Biochemist: The target is a ricin B lectin domain-containing protein from Streptomyces: MFARTARRILTALAATALTGTALAAAPAAADSSQRAVPSGEFIAVSQVTGNYMLPDDTKGNAGTYLQVYPSTAPKGWKTTWRFDRVATSNGRAVYQLQSSAGACASNENGENSIVYLRDCSNRNKDQWWLLEPVPGTDPQDPDYGIVSYRDEDLALTARGEGDTYIDLKRMWGDHPSQRQGWHFYAA

The starting minibinder is: SIRAVFNSMLLDDEEKEFLERFLAERGLDGGDDEDDGLDDATKYRIVKQFHHEFIQAELAAQR

A model of the two together, with the target as the first chain:
């Protein structure tokens, strides 16, 4: 009678296992174009303001802060950055944003504050950042929000219109705005 | 207009000089009071292309 139903149980188990395996494997392979997160040094540009991410010195020593002002670097020099992956949280890669001097961006003061560079510490969650695509950007060449892990409602924001600071602003809704979008150009 | 977008940016002298060539090569060198017919998505893509080309030129000059 339903001995034939027992045959179908083995088929269902195999299909379930393949589904789980495919999810784990396919996301890693399928997101190669989403690898816009550079593995090396990069120049970061705020796409809505056209301004470069810079420290307030030339290399981003500890004690300096993030800004978008083009004027203080050596002639023709654009400072480079790197992301160092330091954790995984709820399936999301977590990074430190490191200057060429080896200091790390730190959310110390929360909303509406400027962002200092500090001696890197992998365990200091003030230095932990998430990368979230800006909705509506080209999936082959996305812009990313740089979102505070400590305060996941806050992202690095360039204001424009002569305001040279980068500060932490609330993301209204569940995603970064264009003023919170950054494009990374491999150096 | 696309020129109005670039005029809102903090470009240095090298970037401004490069921008004029970049726009001229693309037939986008009209005045900032001219309607160029570009939608916001197209303007965004042009800005990305500008930065890409400028940064590539800068990196090549350093080598």
């Amino acid at each position: 009678m339903f001995a034939r139903t027992a045959r179908r149980i083995l088929t269902a188990l195999a299909a379930t296992a393949l589904t789980g395996t495919a999810l784990a494997a396919a996301p890693a392979a399928a997101d190669s174009s989403q690898r816009a997160v550079p593995s090396g040094e990069f120049i970061a540009v705020s796409q809505v303001t056209g301004n470069y991410m810079l420290p307030d010195d030339t290399k981003g020593n500890a004690g300096t802060y993030l800004q978008v002002y083009p004027s203080t670097a050596p002639k023709g020099w654009k400072t480079t950055w790197r992301f160092d992956r330091v954790a995984t949280s709820n399936g999301r890669a977590v990074y430190q944003l490191q200057s060429s001097a080896g200091a790390c961006a730190s959310n110390e003061n929360g909303e509406n504050s400027i962002v200092y560079l500090r001696d890197c510490s992998n365990r200091n969650k003030d230095q932990w950042w998430l990368l979230e695509p800006v909705p509506g950007t080209d999936p082959q060449d996305p812009d990313y929000g740089i979102v505070s892990y400590r305060d996941e409602d806050l992202a690095l924001t360039a204001r424009g219109e002569g305001d040279t600071y980068i500060d932490l602003k609330r993301m209204w809704g569940d995603h970064p705005s264009q003023r919170q979008g950054w494009h990374f150009y491999a150096a | 207009s696309i020129r109005a977008v670039f005029n809102s940016m903090l470009l240095d002298d090298e970037e401004k000089e490069f921008l004029e060539r970049f726009l001229a090569e693309r037939g986008l060198d009209g005045g900032d009071d001219e309607d160029d017919g570009l939608d916001d998505a197209t303007k965004y893509r042009i800005v990305k292309q500008f930065h890409h080309e400028f940064i590539q030129a800068e990196l090549a000059a350093q080598r």

Structural biologist: Every structure and effect on binding here is a computed judgment from a predicted interface, with nothing measured.

Biochemist: What happens with threonine in place of the binder's Met9?

Structural biologist: Met9 sits in a loop, against the target's Thr49 and Gly50. Predicted affinity falls sharply, so methionine stays. The variant has no reliable bound position; perhaps a short, branched side chain cannot cover that surface.

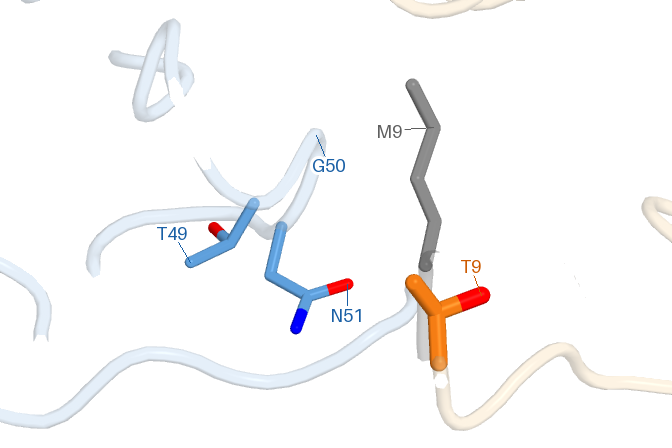
Threonine (orange) in place of Met9 (gray), with target Thr49, Gly50 and Asn51 in blue. The close-ups each come from a single predicted structure, whose polar contacts are dashed; a bond that most other predictions lack is treated as absent in the text.

Biochemist: And glutamine in place of Leu10?

Structural biologist: This loop leucine touches the target's Asn51, Pro70 and Gly162. The mutation is expected to enhance affinity, making this variant the current lead. Gln10 keeps only the Pro70 contact, and binder His51 loses its hydrogen bond and packing with target Gly50. Those losses don't explain the gain, though a polar side chain may suit the site.

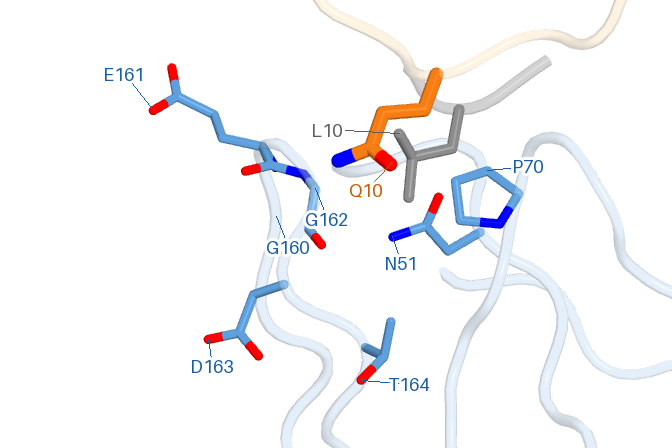
Glutamine in place of Leu10, with target Asn51, Pro70 and Gly162.

Biochemist: What about asparagine in place of that Gln10?

Structural biologist: Glutamine rests on target Pro70. Predicted affinity rises, and Asn10 is carried forward. It hydrogen-bonds to target Asn51 and, backbone to backbone, to Thr49. The binder's Glu15 and Tyr44 also gain packing against target Tyr52 and Asp138, respectively. The shorter amide probably lets the loop settle closer.

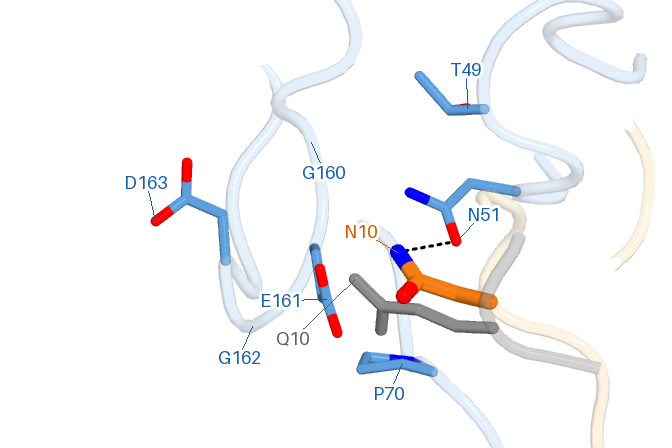
Asparagine in place of Gln10, with target Thr49, Asn51 and Pro70.

Biochemist: Suppose we have aspartate in place of Asn10 and glutamine in place of Glu15?

Structural biologist: Asn10 bonds to target Thr49 and Asn51, while Glu15, in helix 2, touches and hydrogen-bonds to target Tyr52. The pair is predicted to impair binding severely and is dropped. Asp10 keeps the Thr49 bond but trades Asn51 for the backbone of target Glu161 and Gly162. Gln15 bonds to the target's Gly50 backbone and touches Ser71, and Gly50 packs with binder His51 instead of Met9. A negative charge near Glu161 may be unfavorable, but neither mutation is isolated.

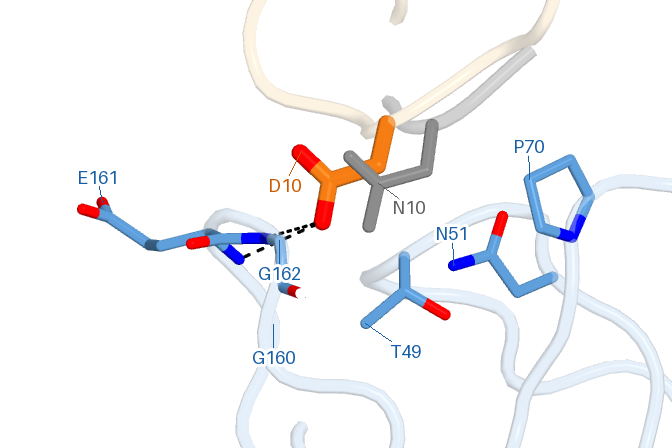
Aspartate in place of Asn10, with target Thr49, Asn51, Glu161 and Gly162.

Biochemist: How does asparagine in place of Glu15 fare?

Structural biologist: Glu15 has its hydrogen bond and packing with target Tyr52. Predicted affinity falls steeply, so the current lead stands. Asn15 only grazes target Ser71, and is probably too short to reach a bonding partner.

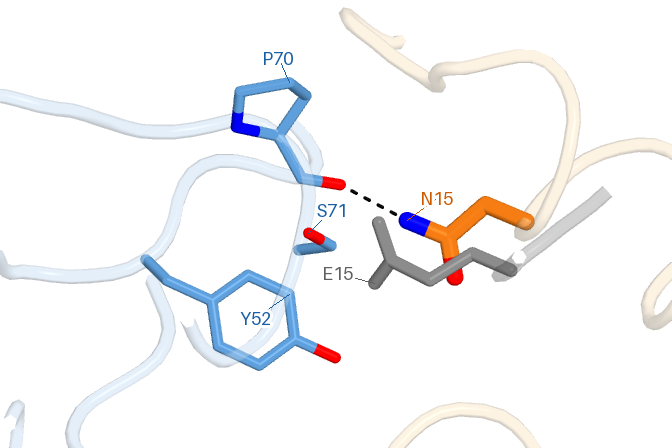
Asparagine in place of Glu15, with target Tyr52, Pro70 and Ser71.

Biochemist: And glutamine in place of Glu58?

Structural biologist: Glu58, in helix 3, has no consistent target contact. Predicted affinity is about the same, and the mutation isn't kept. Gln58 merely brushes target Lys78, suggesting that the charge matters little.

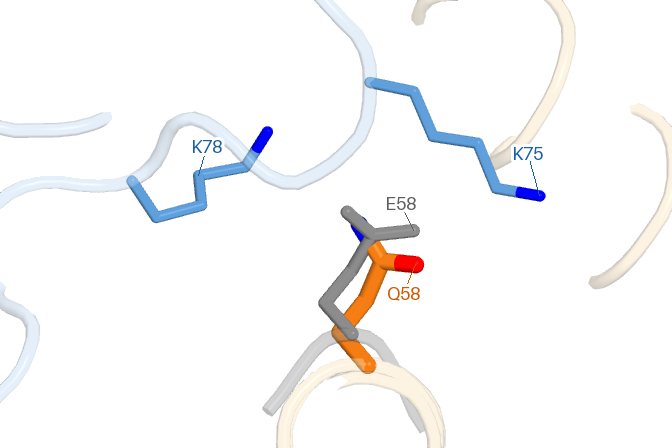
Glutamine in place of Glu58, with target Lys75 and Lys78.

Biochemist: What about aspartate in place of Glu58?

Structural biologist: That shortens the same unengaged side chain while preserving its charge. Predicted affinity hardly moves, so glutamate stays. Asp58 also just skims target Lys78, apparently too lightly to matter.

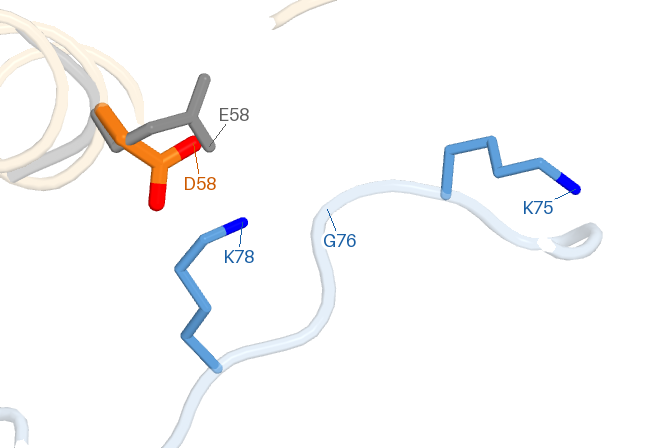
Aspartate in place of Glu58, with target Lys75, Gly76 and Lys78.

Biochemist: What comes of glutamine in place of both Glu15 and Tyr44?

Structural biologist: Glu15 engages target Tyr52. Tyr44, in helix 3, lies against the target's Thr137, Asp138 and Asp143, hydrogen-bonding to the last. This variant is predicted to improve binding and becomes the current lead.

Gln15 bonds to the target's Gly50 backbone and touches Thr72, while Gln44 bonds to the target's Gly136 backbone. Binder Asp12 gains hydrogen bonds to target Ser71 and Thr72, and binder Lys48 moves its salt bridge from Asp138 to Asp143. The binder's Met9 loses Gly50, and its Asn10 loses Asn51. Glutamine can donate a hydrogen bond to a backbone carbonyl, which may suit these target loops, but the credit belongs to the pair. Gln15's presence here also points to Asp10 as the likelier trouble earlier.

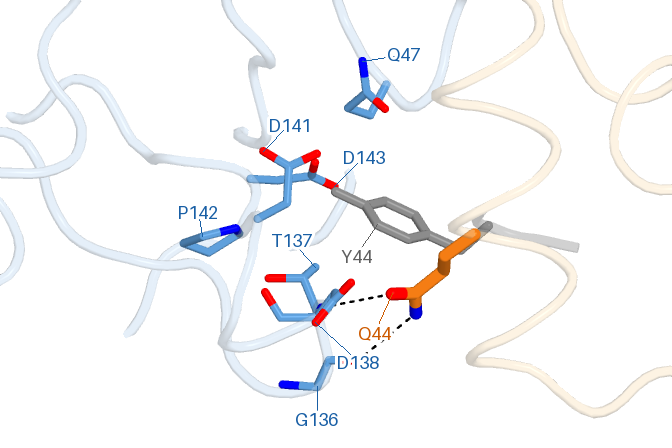
Glutamine in place of Tyr44, with target Gly136, Thr137, Asp138 and Asp143.

Biochemist: And glutamate in place of Asp12?

Structural biologist: This loop aspartate bonds to target Ser71 and Thr72 and rests against the serine. Affinity is expected to stay similar, so Asp12 remains. Glu12 keeps those contacts and also bonds to both residues' backbones, while binder Glu58 gains packing on target Tyr52. The longer side chain's flexibility may offset these additions.

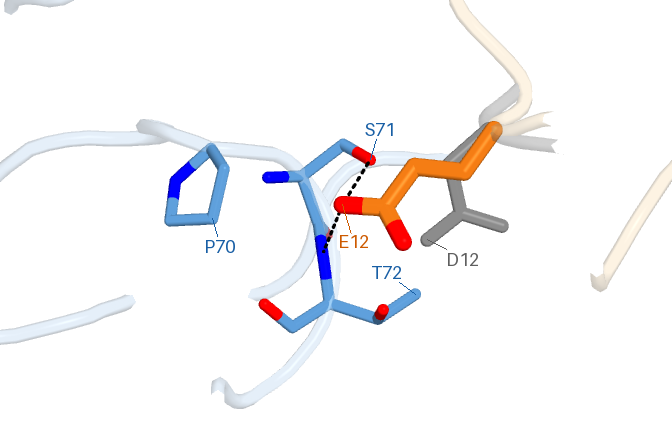
Glutamate in place of Asp12, with target Pro70, Ser71 and Thr72.

Biochemist: How about serine in place of Asn10 with asparagine in place of Ile55?

Structural biologist: Asn10 has its backbone bond to target Thr49, and Ile55, in helix 3, nestles among the target's Ile43, Tyr52 and Tyr185. Together the mutations are expected to reduce affinity greatly, and neither is kept. No dependable complex emerges. A polar amide in that hydrophobic patch is a plausible cause, although serine could contribute.

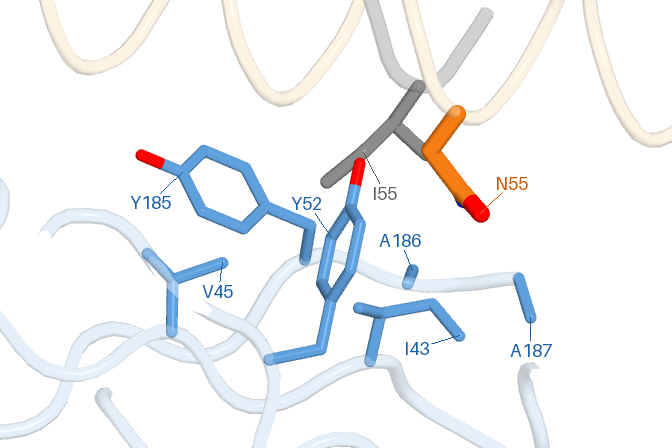
Asparagine in place of Ile55, with target Ile43, Tyr52 and Tyr185.

Biochemist: And arginine in place of Gln44, plus glutamine in place of Phe50?

Structural biologist: Gln44 bonds to the target's Gly136 backbone; Phe50, also in helix 3, has no lasting target contact. Predicted affinity falls far below the current lead's, so both are discarded. The binder cannot be placed with confidence. Arginine may fit poorly, or losing phenylalanine may loosen the binder's own fold.

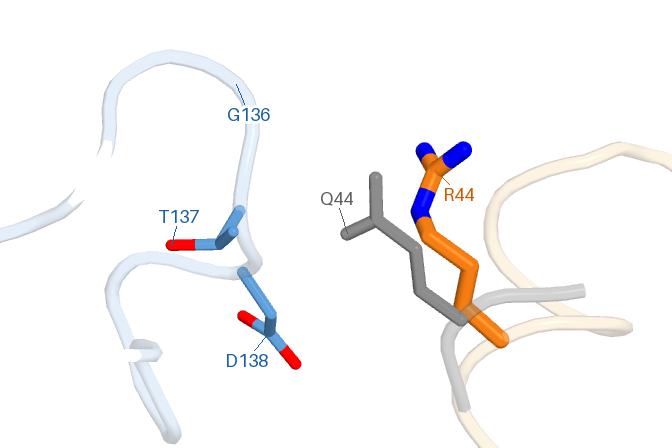
Arginine in place of Gln44, with target Gly136, Thr137 and Asp138.

Biochemist: What does phenylalanine in place of Leu11 do?

Structural biologist: This loop leucine lies on target Gly50. Predicted affinity is essentially unchanged, and leucine stays. Phe11 covers the same glycine, while the binder's Phe54 and Glu58 gain packing on target Thr72 and Tyr52, respectively. Either hydrophobic side chain seems sufficient.

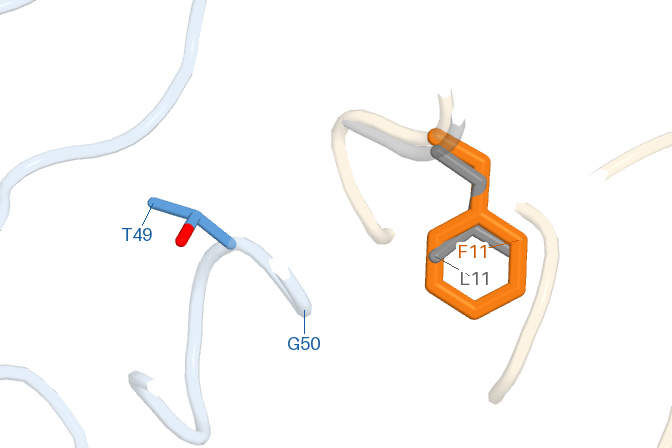
Phenylalanine in place of Leu11, with target Thr49 and Gly50.

Biochemist: And glutamate in place of His52?

Structural biologist: His52, in helix 3, leans on target Tyr185. The mutation is predicted to leave binding much as it is and isn't adopted. Glu52 touches the same tyrosine, so the ring appears dispensable.

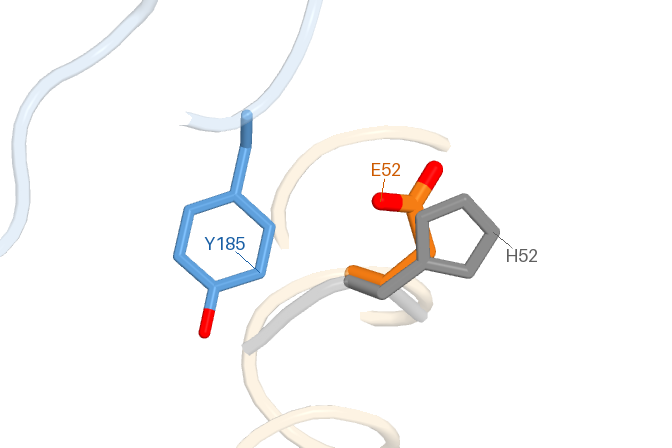
Glutamate in place of His52, with target Tyr185.

Biochemist: What if glutamate in place of His52 comes with glutamine in place of Glu58?

Structural biologist: In the current lead, His52 touches target Tyr185 and Glu58 hydrogen-bonds to target Tyr52. Predicted affinity holds roughly level, so neither is carried forward. Both contacts survive, and the bond to Tyr52 seems not to need a charge.

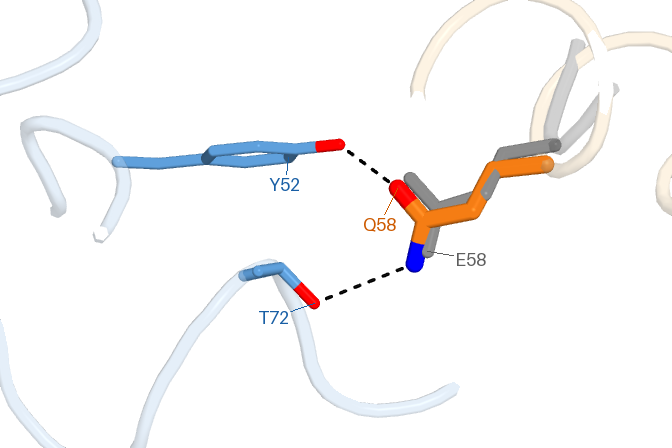
Glutamine in place of Glu58, with target Tyr52 and Thr72.

Biochemist: How does leucine in place of Ile55 fare?

Structural biologist: Ile55 contacts the target's Ile43, Tyr52 and Tyr185. Leucine is predicted to impair binding severely, so isoleucine stays. Leu55 keeps Ile43 and Tyr185 but loses Tyr52, suggesting that the patch is sensitive to where the side chain branches.

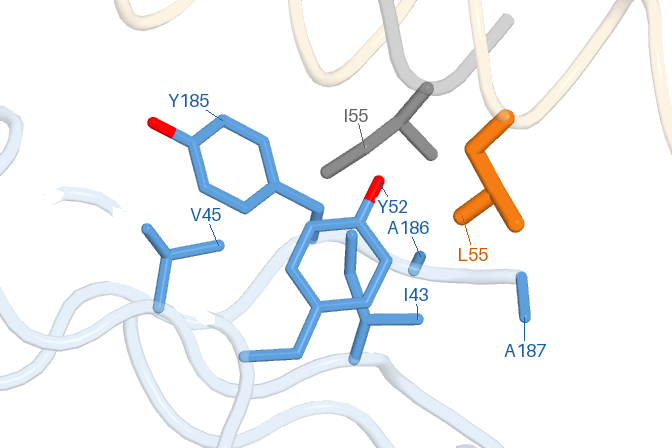
Leucine in place of Ile55, with target Ile43, Tyr52 and Tyr185.

Biochemist: And methionine in place of His51?

Structural biologist: His51, in helix 3, fits against the target's Val45, Gly50 and Tyr185. Predicted affinity falls sharply, and histidine is retained. Met51 touches the same residues, so the contacts don't explain it. The ring's flat shape or polarity may matter.

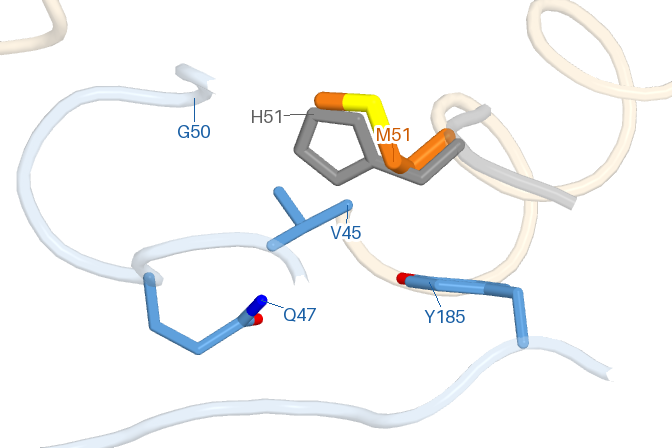
Methionine in place of His51, with target Val45, Gly50 and Tyr185.

Biochemist: What about serine in place of His52?

Structural biologist: That removes the ring resting on target Tyr185. Little change in affinity is expected, and the current lead stands. Even serine reaches the tyrosine, so size seems unimportant here.

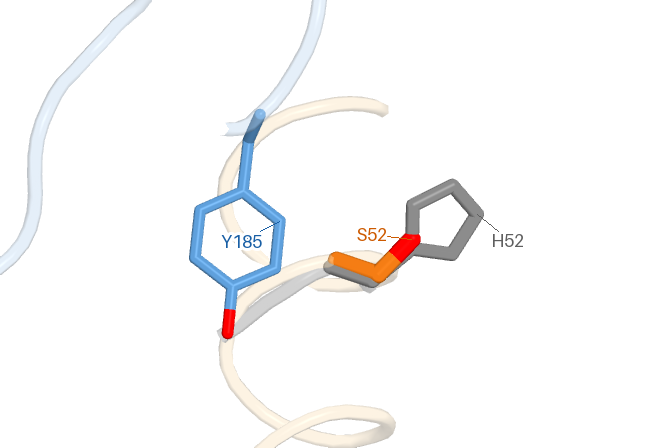
Serine in place of His52, with target Tyr185.

Biochemist: And arginine in place of Ile55?

Structural biologist: Isoleucine fills the patch formed by target Ile43, Tyr52 and Tyr185. Arginine is expected to reduce affinity greatly and isn't kept. The variant's placement is uncertain; a long, charged side chain probably suits this hydrophobic site poorly.

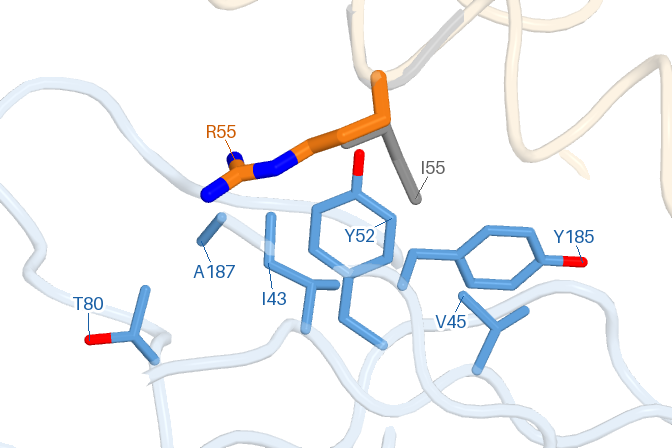
Arginine in place of Ile55, laid onto the current lead's pose, with target Ile43, Tyr52 and Tyr185.

Biochemist: Which design comes out best overall?

Structural biologist: The one with asparagine in place of Leu10 and glutamine in place of both Glu15 and Tyr44. Its interface is confidently modelled, and its predicted affinity is far above the starting design's: SIRAVFNSMNLDDEQKEFLERFLAERGLDGGDDEDDGLDDATKQRIVKQFHHEFIQAELAAQR

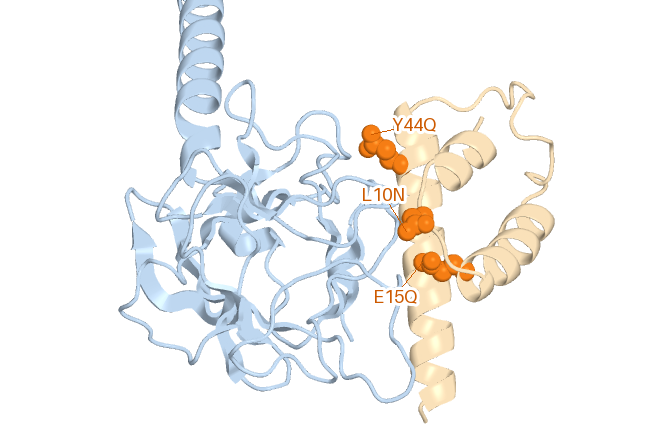
The final complex, with the target pale blue, the binder pale orange and side chains that differ from the start as orange spheres.

Biochemist: So what does this target want from a binder?

Structural biologist: The predictions favor a helix presenting isoleucine at 55 and histidine at 51 to the target's Ile43, Val45, Tyr52 and Tyr185, with binder Lys48 pairing with target Asp143. In the binder's loop, they favor methionine at 9 and asparagine at 10 against target Thr49, and accept leucine or phenylalanine at 11 and either acidic residue at 12. Glutamines at 15 and 44, both reaching target backbone, are favored as a pair. Binder positions 52 and 58 tolerate the polar alternatives tried.

The predictions argue against threonine at 9, asparagine at 15, methionine at 51 and, less certainly, aspartate at 10. They also disfavor every replacement tried for Ile55, even one as similar as leucine.